# Mutating a nanobody against an acyl carrier protein

The target was the acyl carrier protein from Pseudorhodoplanes sp.

Target sequence: MALLRIALALLVTCTVARSATSLSVAGCQGAVTGLIADHFDVENPKVVPRANLEKDLGADDLDQVELVLAMEELFKIEIPDDEADRLKTVGDMVAFANRNAKTGCR

Starting nanobody, numbered sequentially along the chain: EVQLVESGGGLVQAGGSLRLSCAASGSTSFASKLRWYRQAPGKQRELVASIFGGYITYYVDSVKGRFTISRDNAENTLYLQMNSLKPEDTAVYYCWDKKGAGPADDYWGQGTQVTVSS

Predicted complex (target, then binder):
């Protein structure tokens, strides 16, 4: 009885952890959050999808240019100015990368 | 705590070259992004060049092709190589480092004067 409960708990924990890790890394979120965290010299857990680049991470106009250039280099894409102007949150950048990245997250 | 010290400025003839250095003290490393700014007399401080995301660089149009920003992580030093200098490059040059997201996390040097005579 006790041995069977322990084995089931271990199997569920391992399966959930692998599935969650694979899902979260399969998209571009890890690459984009890492790029942003490194750019602002902040801890990764503070780089959440709802975070506003200007208001929450302190981005100025130059930071936004720099982040766009870094995304273009990392993902081998071009980001038109009108698209770049709409990237206000971490989640906006992740969504754009998920739609458009040619490399760097796949 | 962190102090940035610029050096390498001076008086130079138009067409000449200077190499500016910026050293950090009190910290073991620069942040991921570093910039050079300059301020000419009677003007606002303006960006010159930026280095970020590893070694990706950005330059304002007026210096592109003439100036090169670089960093040496082992020496914790930022450089600006300035070639083909013009009188309009005359300014105080500042290095800039930011650690963290807040405005109190901006670190500026005291500046180094660059004077380009015609």
């Amino acid at each position: 009885m006790a041995l069977l409960r322990i084995a089931l708990a271990l199997l569920v924990t391992c399966t959930v952890a692998r599935s969650a890790t694979s899902l979260s890394v399969a998209g571009c979120q890890g690459a984009v959050t890492g790029l942003i965290a490194d750019h602002f010299d902040v801890e990764n857990p503070k780089v959440v999808p709802r975070a506003n680049l200007e208001k929450d991470l302190g981005a100025d106009d130059l930071d936004q240019v720099e982040l766009v250039l870094a995304m273009e280099e990392l993902f081998k894409i071009e980001i038109p100015d009108d698209e770049a102007d709409r990237l206000k949150t971490v989640g906006d950048m992740v969504a754009f990368a998920n739609r458009n990245a040619k490399t760097g997250c796949r | 705590e962190v102090q940035l010290v610029e050096s390498g400025g001076g008086l130079v003839q138009a067409g000449g070259s200077l190499r500016l250095s910026c050293a950090a003290s009190g910290s073991t490393s620069f942040a991921s992004k570093l910039r050079w700014y300059r301020q000419a007399p009677g003007k606002q401080r303006e960006l010159v060049a930026s280095i970020f995301g590893g070694y990706i660089t950005y330059y304002v149009d007026s210096v592109k092709g003439r100036f090169t920003i670089s960093r040496d992580n082992a020496e914790n030093t930022l450089y600006l190589q300035m070639n083909s200098l013009k009188p309009e490059d005359t300014a105080v040059y500042y290095c800039w480092d930011k650690k963290g997201a807040g405005p109190a996390d901006d670190y500026w040097g005291q500046g180094t004067q660059v004077t380009v005579s015609s």

All structures were computer models, and the effects on binding were predicted from them rather than measured.

## Round 1: Ala31Ser + Lys33Arg

In terms of predicted binding, Ala31Ser + Lys33Arg left the nanobody about on par with the starting design, which remained the reference. In CDR1, Arg33 kept the lysine's salt bridge to target Asp63 and its packing against target His39, adding a hydrogen bond to that histidine's backbone and contact with target Phe40. Losses elsewhere may have offset this, including the salt bridge from binder Arg35 to target Glu66. Position 31 made no lasting contact either way.

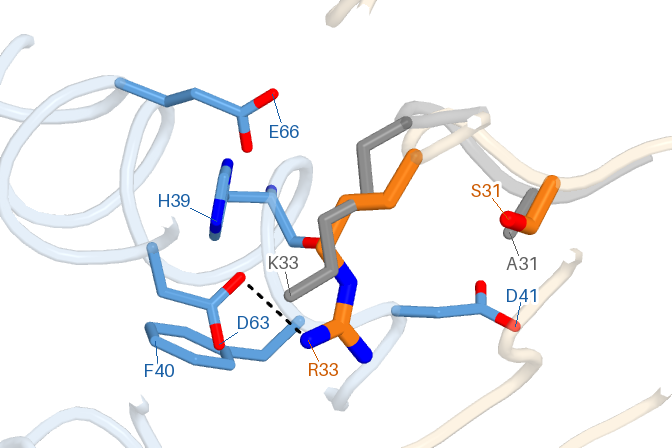
Lys33Arg and Ala31Ser, with old side chains in gray, new ones in orange, and target His39, Phe40, Asp41, Asp63 and Glu66 in blue. Only one of the repeated predictions is pictured each time, with dashes for its possible hydrogen bonds; the text goes by what most predictions agree on, which may be fewer bonds.

## Round 2: Ser50Asn + Lys99His

Once the binder acquired Ser50Asn + Lys99His, the complex was predicted to be far less stable. Ser50 in CDR2 had hydrogen-bonded to target Glu66, while Lys99 in CDR3 only grazed target Asp41. The variant could not be placed reliably, so crowding by the larger asparagine was only a conjecture.

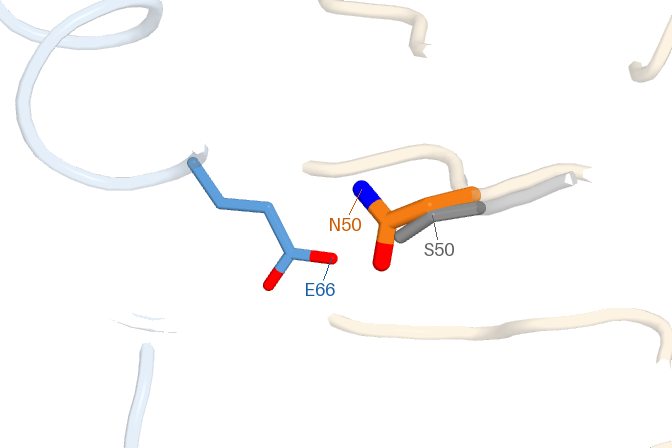
Ser50Asn beside target Glu66.

## Round 3: Phe52Leu + Lys98Ser

Relative to the reference, Phe52Leu + Lys98Ser was expected to bind far worse. The Phe52 ring in CDR2 had rested against target Glu66 and Leu69, and Lys98 in CDR3 had brushed target Asp41 and Gly58. No trustworthy binding mode emerged. Losing either aromatic surface or a positive charge near this acidic face could have mattered.

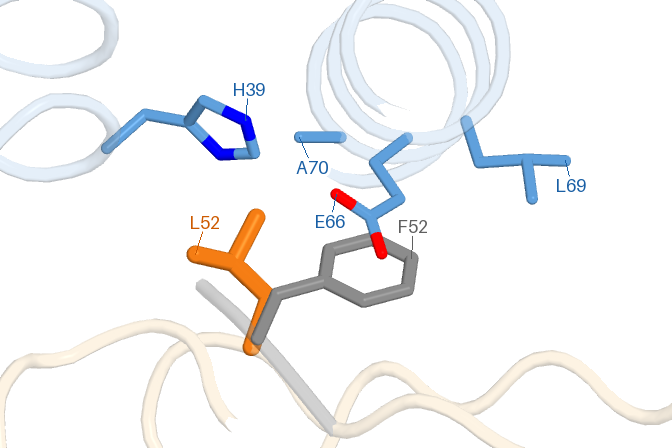
Phe52Leu laid onto the earlier design's pose, with target His39, Glu66, Leu69 and Ala70.

## Round 4: Lys33Arg + Ala101Ile

What Lys33Arg + Ala101Ile produced was much tighter predicted binding, and the pair was carried forward as the new reference. Arg33 again reached the target's His39 backbone and Phe40 while keeping the bridge to Asp63. In CDR3, Ala101 had touched only target Leu57, whereas isoleucine spanned both Leu57 and Phe40.

The two new side chains thus met on the same target phenylalanine, plausibly burying more hydrophobic surface. Arg33 had brought no net gain alongside Ser31, but without a test of Ile101 alone, its own effect could not be told from cooperation between the two.

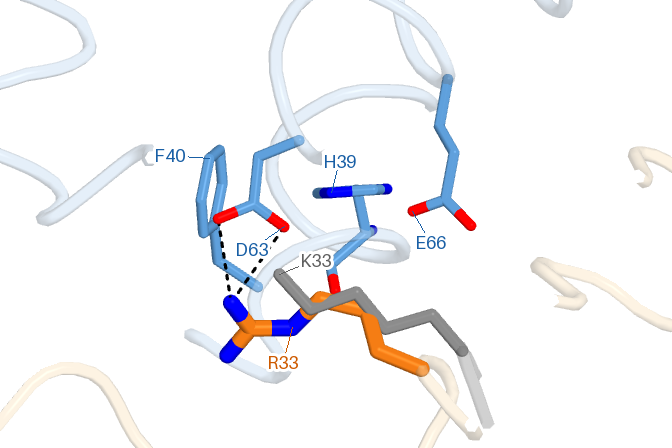
Lys33Arg among target His39, Phe40, Asp63 and Glu66.

## Round 5: Arg35Met + Ile51Tyr

With Arg35Met + Ile51Tyr, the binder's modelled hold on the target loosened greatly. Arg35 in CDR1 had formed salt bridges with target Asp60 and Asp63 while lying against target Leu62. Methionine could mimic the packing but not the charge. Ile51 in CDR2 had scarcely reached target Glu66, though a bulky tyrosine might have disturbed the loop. No dependable pose was available to distinguish these explanations.

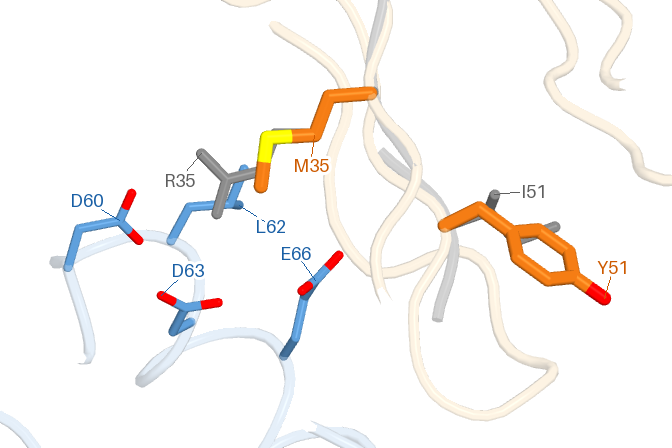
Arg35Met and Ile51Tyr superposed on the earlier design's pose, with target Asp60, Leu62, Asp63 and Glu66.

## Round 6: Ala31Ser + Lys99His

For binding the target, Ala31Ser + Lys99His was predicted to make the nanobody superior to the reference, and both mutations were kept. Position 31 gave up a glancing contact with target Asp41, and His99 picked one up. Binder Ser32 traded hydrogen bonds to the target's Asp41 and Asp38 backbone for a hydrogen bond and packing with the Asp38 side chain, while binder Phe52 regained target Glu66. The benefit may have been indirect, and neither mutation could be credited alone.

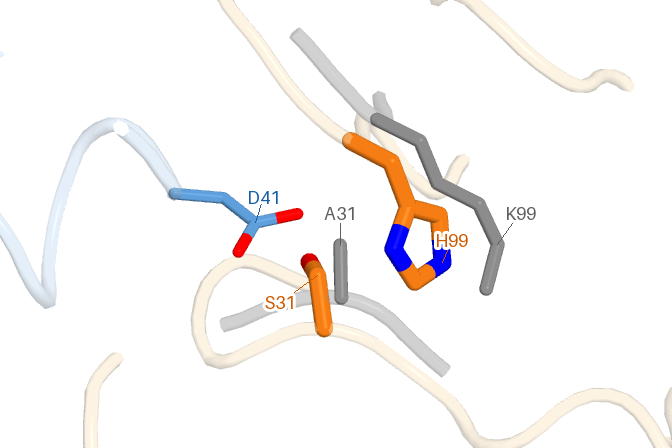
Lys99His and Ala31Ser with target Asp41.

## Round 7: Ser32Arg + Phe52Leu + Ile56Asn

When the binder took on Ser32Arg + Phe52Leu + Ile56Asn, the computed complex became far less stable. All three positions had been engaged: Ser32 with target Asp38, Phe52 with target Leu35, Asp38, His39, Glu66 and Ala70, and Ile56 in CDR2 with target Glu66, Leu69 and Ala70. The variant found no convincing orientation. A smaller leucine and a polar asparagine presumably covered these helices poorly, and arginine may not have fitted in place of serine.

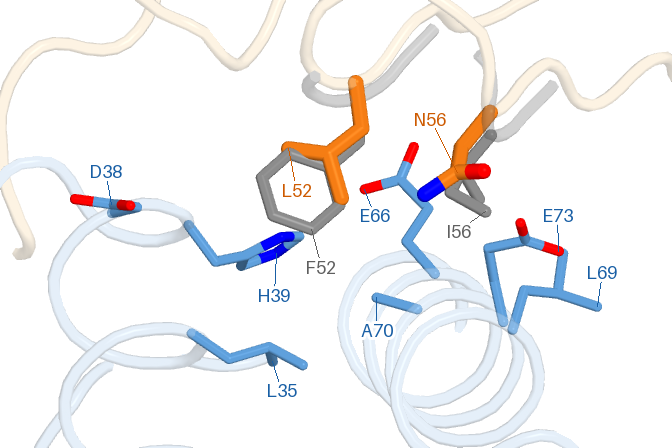
Phe52Leu and Ile56Asn with target Leu35, Asp38, His39, Glu66, Leu69, Ala70 and Glu73.

## Round 8: Arg33Lys + Arg35Leu

Compared with the reference, Arg33Lys + Arg35Leu was predicted to bind far worse, and its placement was uncertain. Lysine at 33 had earlier bridged to target Asp63, but without arginine's additional contacts. Leucine at 35 could not pair with target Asp60 or Asp63 at all. As in round 5, leaving these carboxylates short of a partner was a plausible cost.

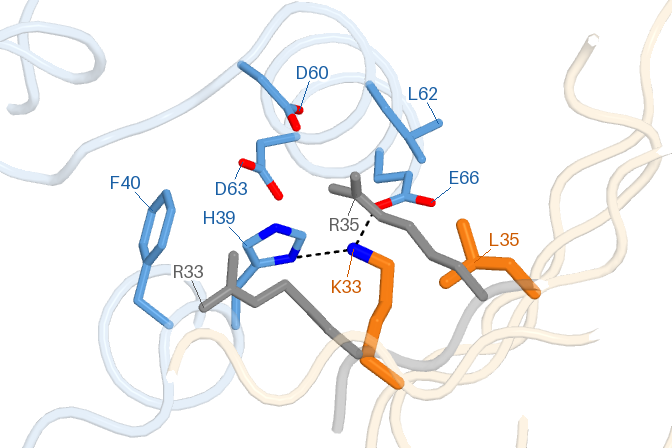
Arg33Lys and Arg35Leu with target His39, Phe40, Asp60, Leu62, Asp63 and Glu66.

## Round 9: Phe52Tyr + Tyr55Pro

The predicted result of Phe52Tyr + Tyr55Pro was much weaker binding. Tyr52 hydrogen-bonded to the target's Asp38 and the backbones of its Leu35 and His39, but no longer packed against Leu35 or Asp38. Pro55, also in CDR2, lost the tyrosine's contact with target Glu73. The new bonds may not have repaid the cost of stripping water from a hydroxyl, or proline may have strained the loop.

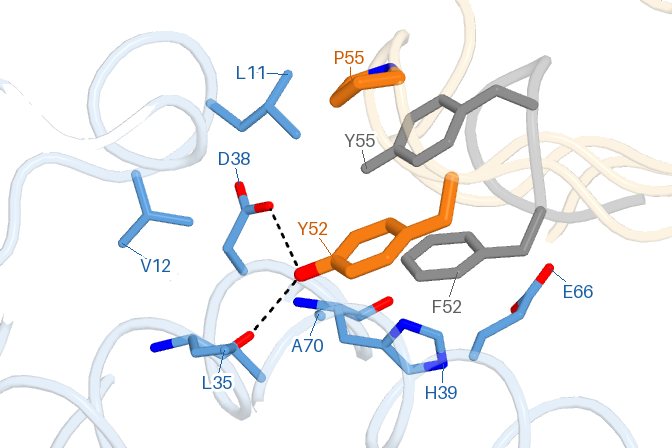
Phe52Tyr and Tyr55Pro with target Leu11, Val12, Leu35, Asp38, His39, Glu66 and Ala70.

## Round 10: Phe30Leu + His99Arg

With Phe30Leu + His99Arg, the predicted grip on the target slackened sharply. Position 30 in CDR1 had no persistent contact before or after, and Arg99 only skimmed target Asp41, as histidine had. The direct contacts therefore explained little. Binder Ser32 did let go of target Asp38, and binder Tyr55 of target Glu73, suggesting a change in how the loops sat.

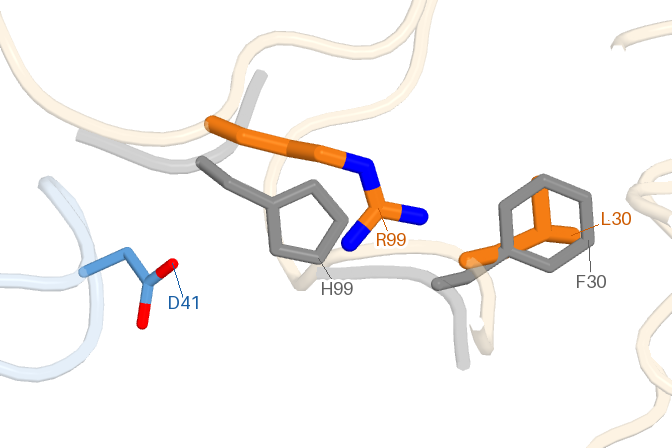
His99Arg and Phe30Leu with target Asp41.

## Round 11: His99Pro + Gly100His

In terms of computed binding, His99Pro + Gly100His made the nanobody inferior to the reference. These CDR3 positions lost their light contacts around target Phe40 and Asp41. Binder Ser32 reverted to its bonding from before round 6, and binder Phe52 lost target Glu66. Both adding proline and removing glycine restrict a backbone, which may have reshaped the loop.

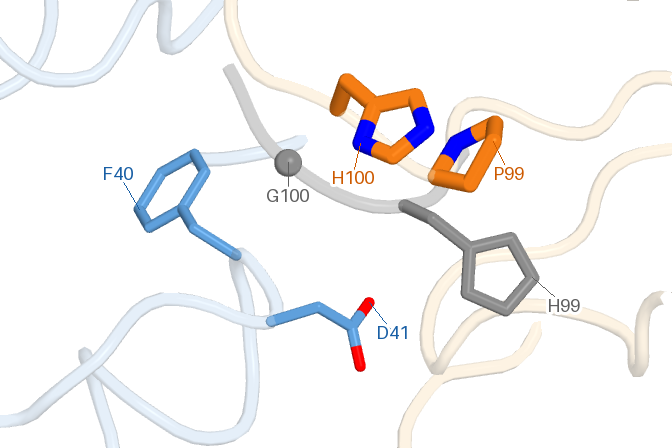
Gly100His and His99Pro with target Phe40 and Asp41.

## Round 12: Arg33Gly + Tyr55Glu + Ile56Met

Once the binder carried Arg33Gly + Tyr55Glu + Ile56Met, the complex was expected to be far less stable. Glycine gave up everything Arg33 had done at target His39, Phe40 and Asp63. Glu55 lost contact with target Glu73, perhaps through charge repulsion. The binder shifted on the target, with Met56 lying against the target's Leu69, Ala70 and Glu73. A restored bridge from binder Arg35 to target Glu66 evidently did not compensate.

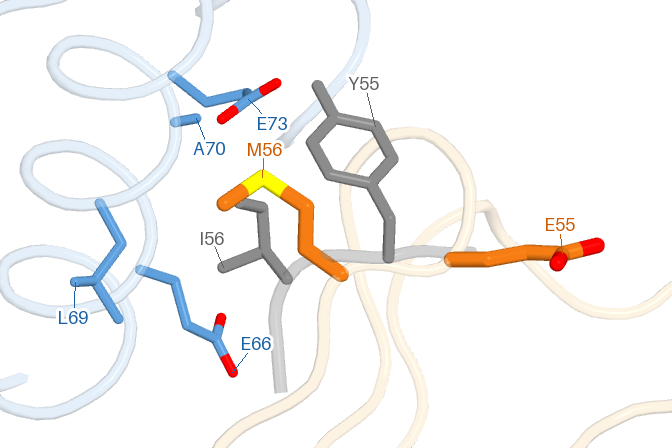
Ile56Met and Tyr55Glu with target Glu66, Leu69, Ala70 and Glu73.

## Round 13: Arg35His + Phe52Tyr

Against the reference, Arg35His + Phe52Tyr was predicted to bind far worse, with no credible docking geometry. Histidine is shorter than arginine and mostly neutral, so it was unlikely to bridge target Asp60 and Asp63. Tyr52 again brought a hydroxyl to a closely packed site. Either change could have been responsible.

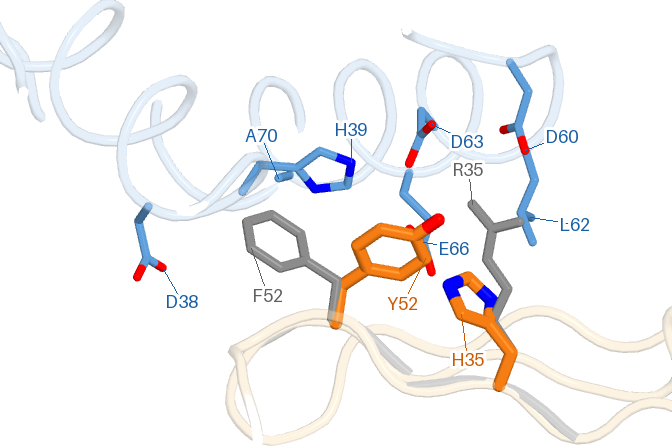
Phe52Tyr and Arg35His overlaid on the earlier design's pose, with target Asp38, His39, Asp60, Leu62, Asp63, Glu66 and Ala70.

## Round 14: Gly53Asn + Tyr55Arg + His99Arg

What Gly53Asn + Tyr55Arg + His99Arg gave was much weaker modelled binding. Arg55 formed a salt bridge with target Glu73, but Arg99 made no stable contact, and binder Ser32 slipped from the side chain of target Asp38 to its backbone. Position 53 stayed out of contact, though CDR2 may have needed glycine's flexibility there. Adding positive charge against an acidic target was not sufficient.

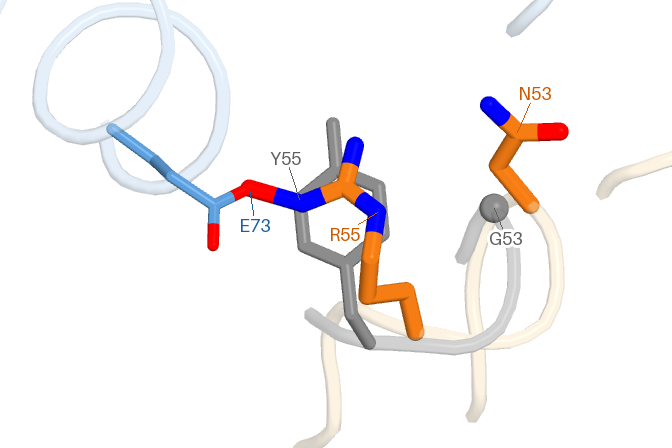
Tyr55Arg and Gly53Asn with target Glu73.

## Round 15: Arg33Gly + Ser50Met

With Arg33Gly + Ser50Met, the computed hold loosened greatly, and the model could not settle on a pose. Glycine again removed the side chain that joined target His39, Phe40 and Asp63. Ser50 had sat against target Leu62 and hydrogen-bonded to target Glu66, a role for which methionine was probably too large and too nonpolar.

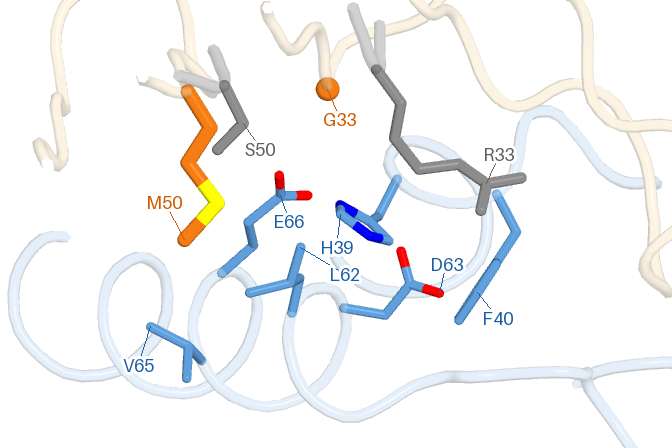
Arg33Gly and Ser50Met with target His39, Phe40, Leu62, Asp63, Val65 and Glu66.

## Round 16: Lys98Asn + Gly100Lys

After the binder acquired Lys98Asn + Gly100Lys, the predicted complex was far less stable. Lys98 had made no sustained contact and Gly100 had only brushed target Phe40 and Asp41, so the old contacts did not account for the loss, and the new pose was unreliable. As in round 11, CDR3 may have needed a conformation that glycine adopts most easily.

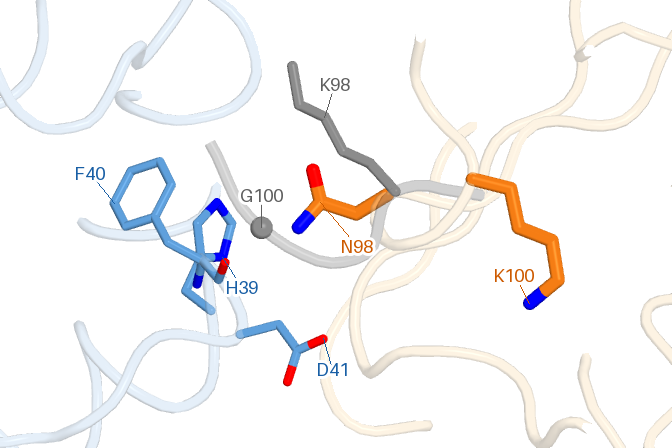
Gly100Lys and Lys98Asn laid onto the earlier design's pose, with target His39, Phe40 and Asp41.

## Round 17: Tyr55Thr + Gly102Ser + Asp106Glu

As a binder, the Tyr55Thr + Gly102Ser + Asp106Glu variant was predicted to be superior to the reference, and it took over that role. Thr55 replaced tyrosine's packing against target Glu73 with a hydrogen bond, and binder Ile56 now reached that glutamate too. A short hydroxyl-bearing side chain plausibly suited the carboxylate. Neither CDR3 position, 102 or 106, engaged the target before or after, although indirect contributions could not be excluded.

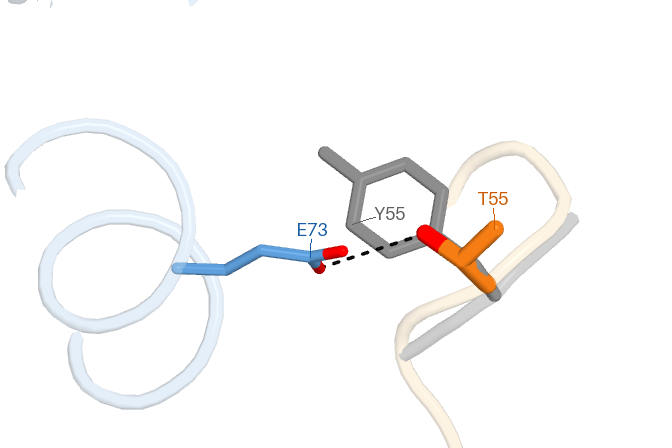
Tyr55Thr beside target Glu73.

## Round 18: His99Arg + Ala104Gly

Relative to this reference, His99Arg + Ala104Gly was expected to bind worse. His99 had by now formed a hydrogen bond to target Asp41, whereas arginine merely grazed target Phe40 and Asp41. Binder Ile101 gained target Val42, but binder Ser32 lost its packing against target Asp38. The missing hydrogen bond was one possible cause. Gly104, which made no contact, might also have left CDR3 more mobile.

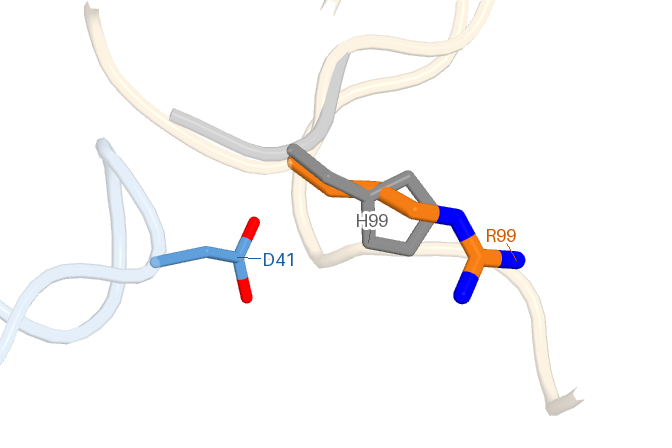
His99Arg beside target Asp41.

## Round 19: Ile51Val + Tyr58Ile

What Ile51Val + Tyr58Ile produced was essentially unaltered predicted binding, so the reference stood. In CDR2, Tyr58 had covered target Leu62 and Val65, and isoleucine met target Leu69 instead. Val51 lost a marginal contact with target Glu66, to which binder Arg35 regained its bridge. Binder Phe52 exchanged target Leu35 and Asp38 for Leu69, and binder Ser50 left target Leu62. These trades apparently balanced out.

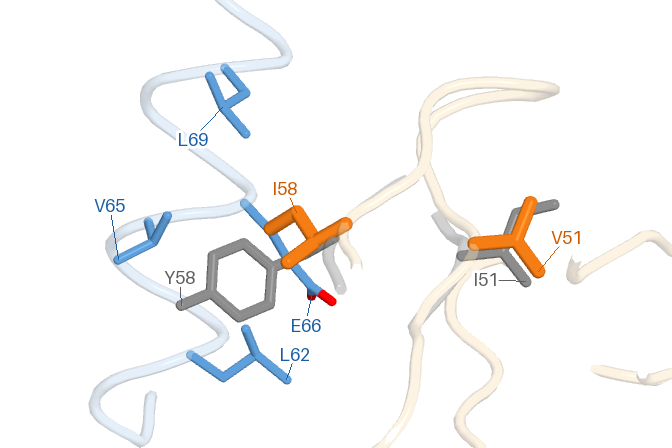
Tyr58Ile and Ile51Val with target Leu62, Val65, Glu66 and Leu69.

## The final design

The best design came from round 17 and was predicted to bind far better than the start, with a confidently modelled interface. It carried Ala31Ser + Lys33Arg + Tyr55Thr + Lys99His + Ala101Ile + Gly102Ser + Asp106Glu.

Final sequence: EVQLVESGGGLVQAGGSLRLSCAASGSTSFSSRLRWYRQAPGKQRELVASIFGGTITYYVDSVKGRFTISRDNAENTLYLQMNSLKPEDTAVYYCWDKHGISPADEYWGQGTQVTVSS

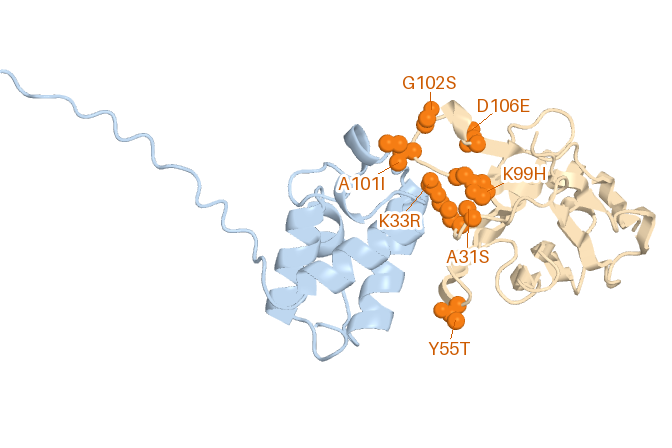
The whole final complex, with the target pale blue, the binder pale orange and the side chains that differ from the start as orange spheres.

## What this target wants from a binder

The predictions favored well-placed positive charge surrounded by hydrophobic packing. Binder Arg33 and Arg35 met the target's acidic Asp60 and Asp63 patch, with Arg33 also engaging target His39 and Phe40. Binder Phe52 and Ile56 covered the target helices around Glu66 and Ala70, framework Leu47 and Tyr58 of CDR2 lay against target Leu62, and binder Ile101 spanned target Phe40 and Leu57. Position 58 tolerated isoleucine, at least alongside Val51.

At the other acidic sites, the favored binder residues were compact hydrogen-bond donors: Ser32 for target Asp38, Ser50 for target Glu66, Thr55 for target Glu73 and His99 for target Asp41. Binder Gly100 added a backbone-to-backbone hydrogen bond with target Phe40.

The predictions disfavored variants that replaced binder Arg35, Phe52 or Gly100, cut position 33 back to glycine, enlarged Ser50, or put arginine at 99. Because mutations always came in groups, each of these preferences remained an inference from combinations.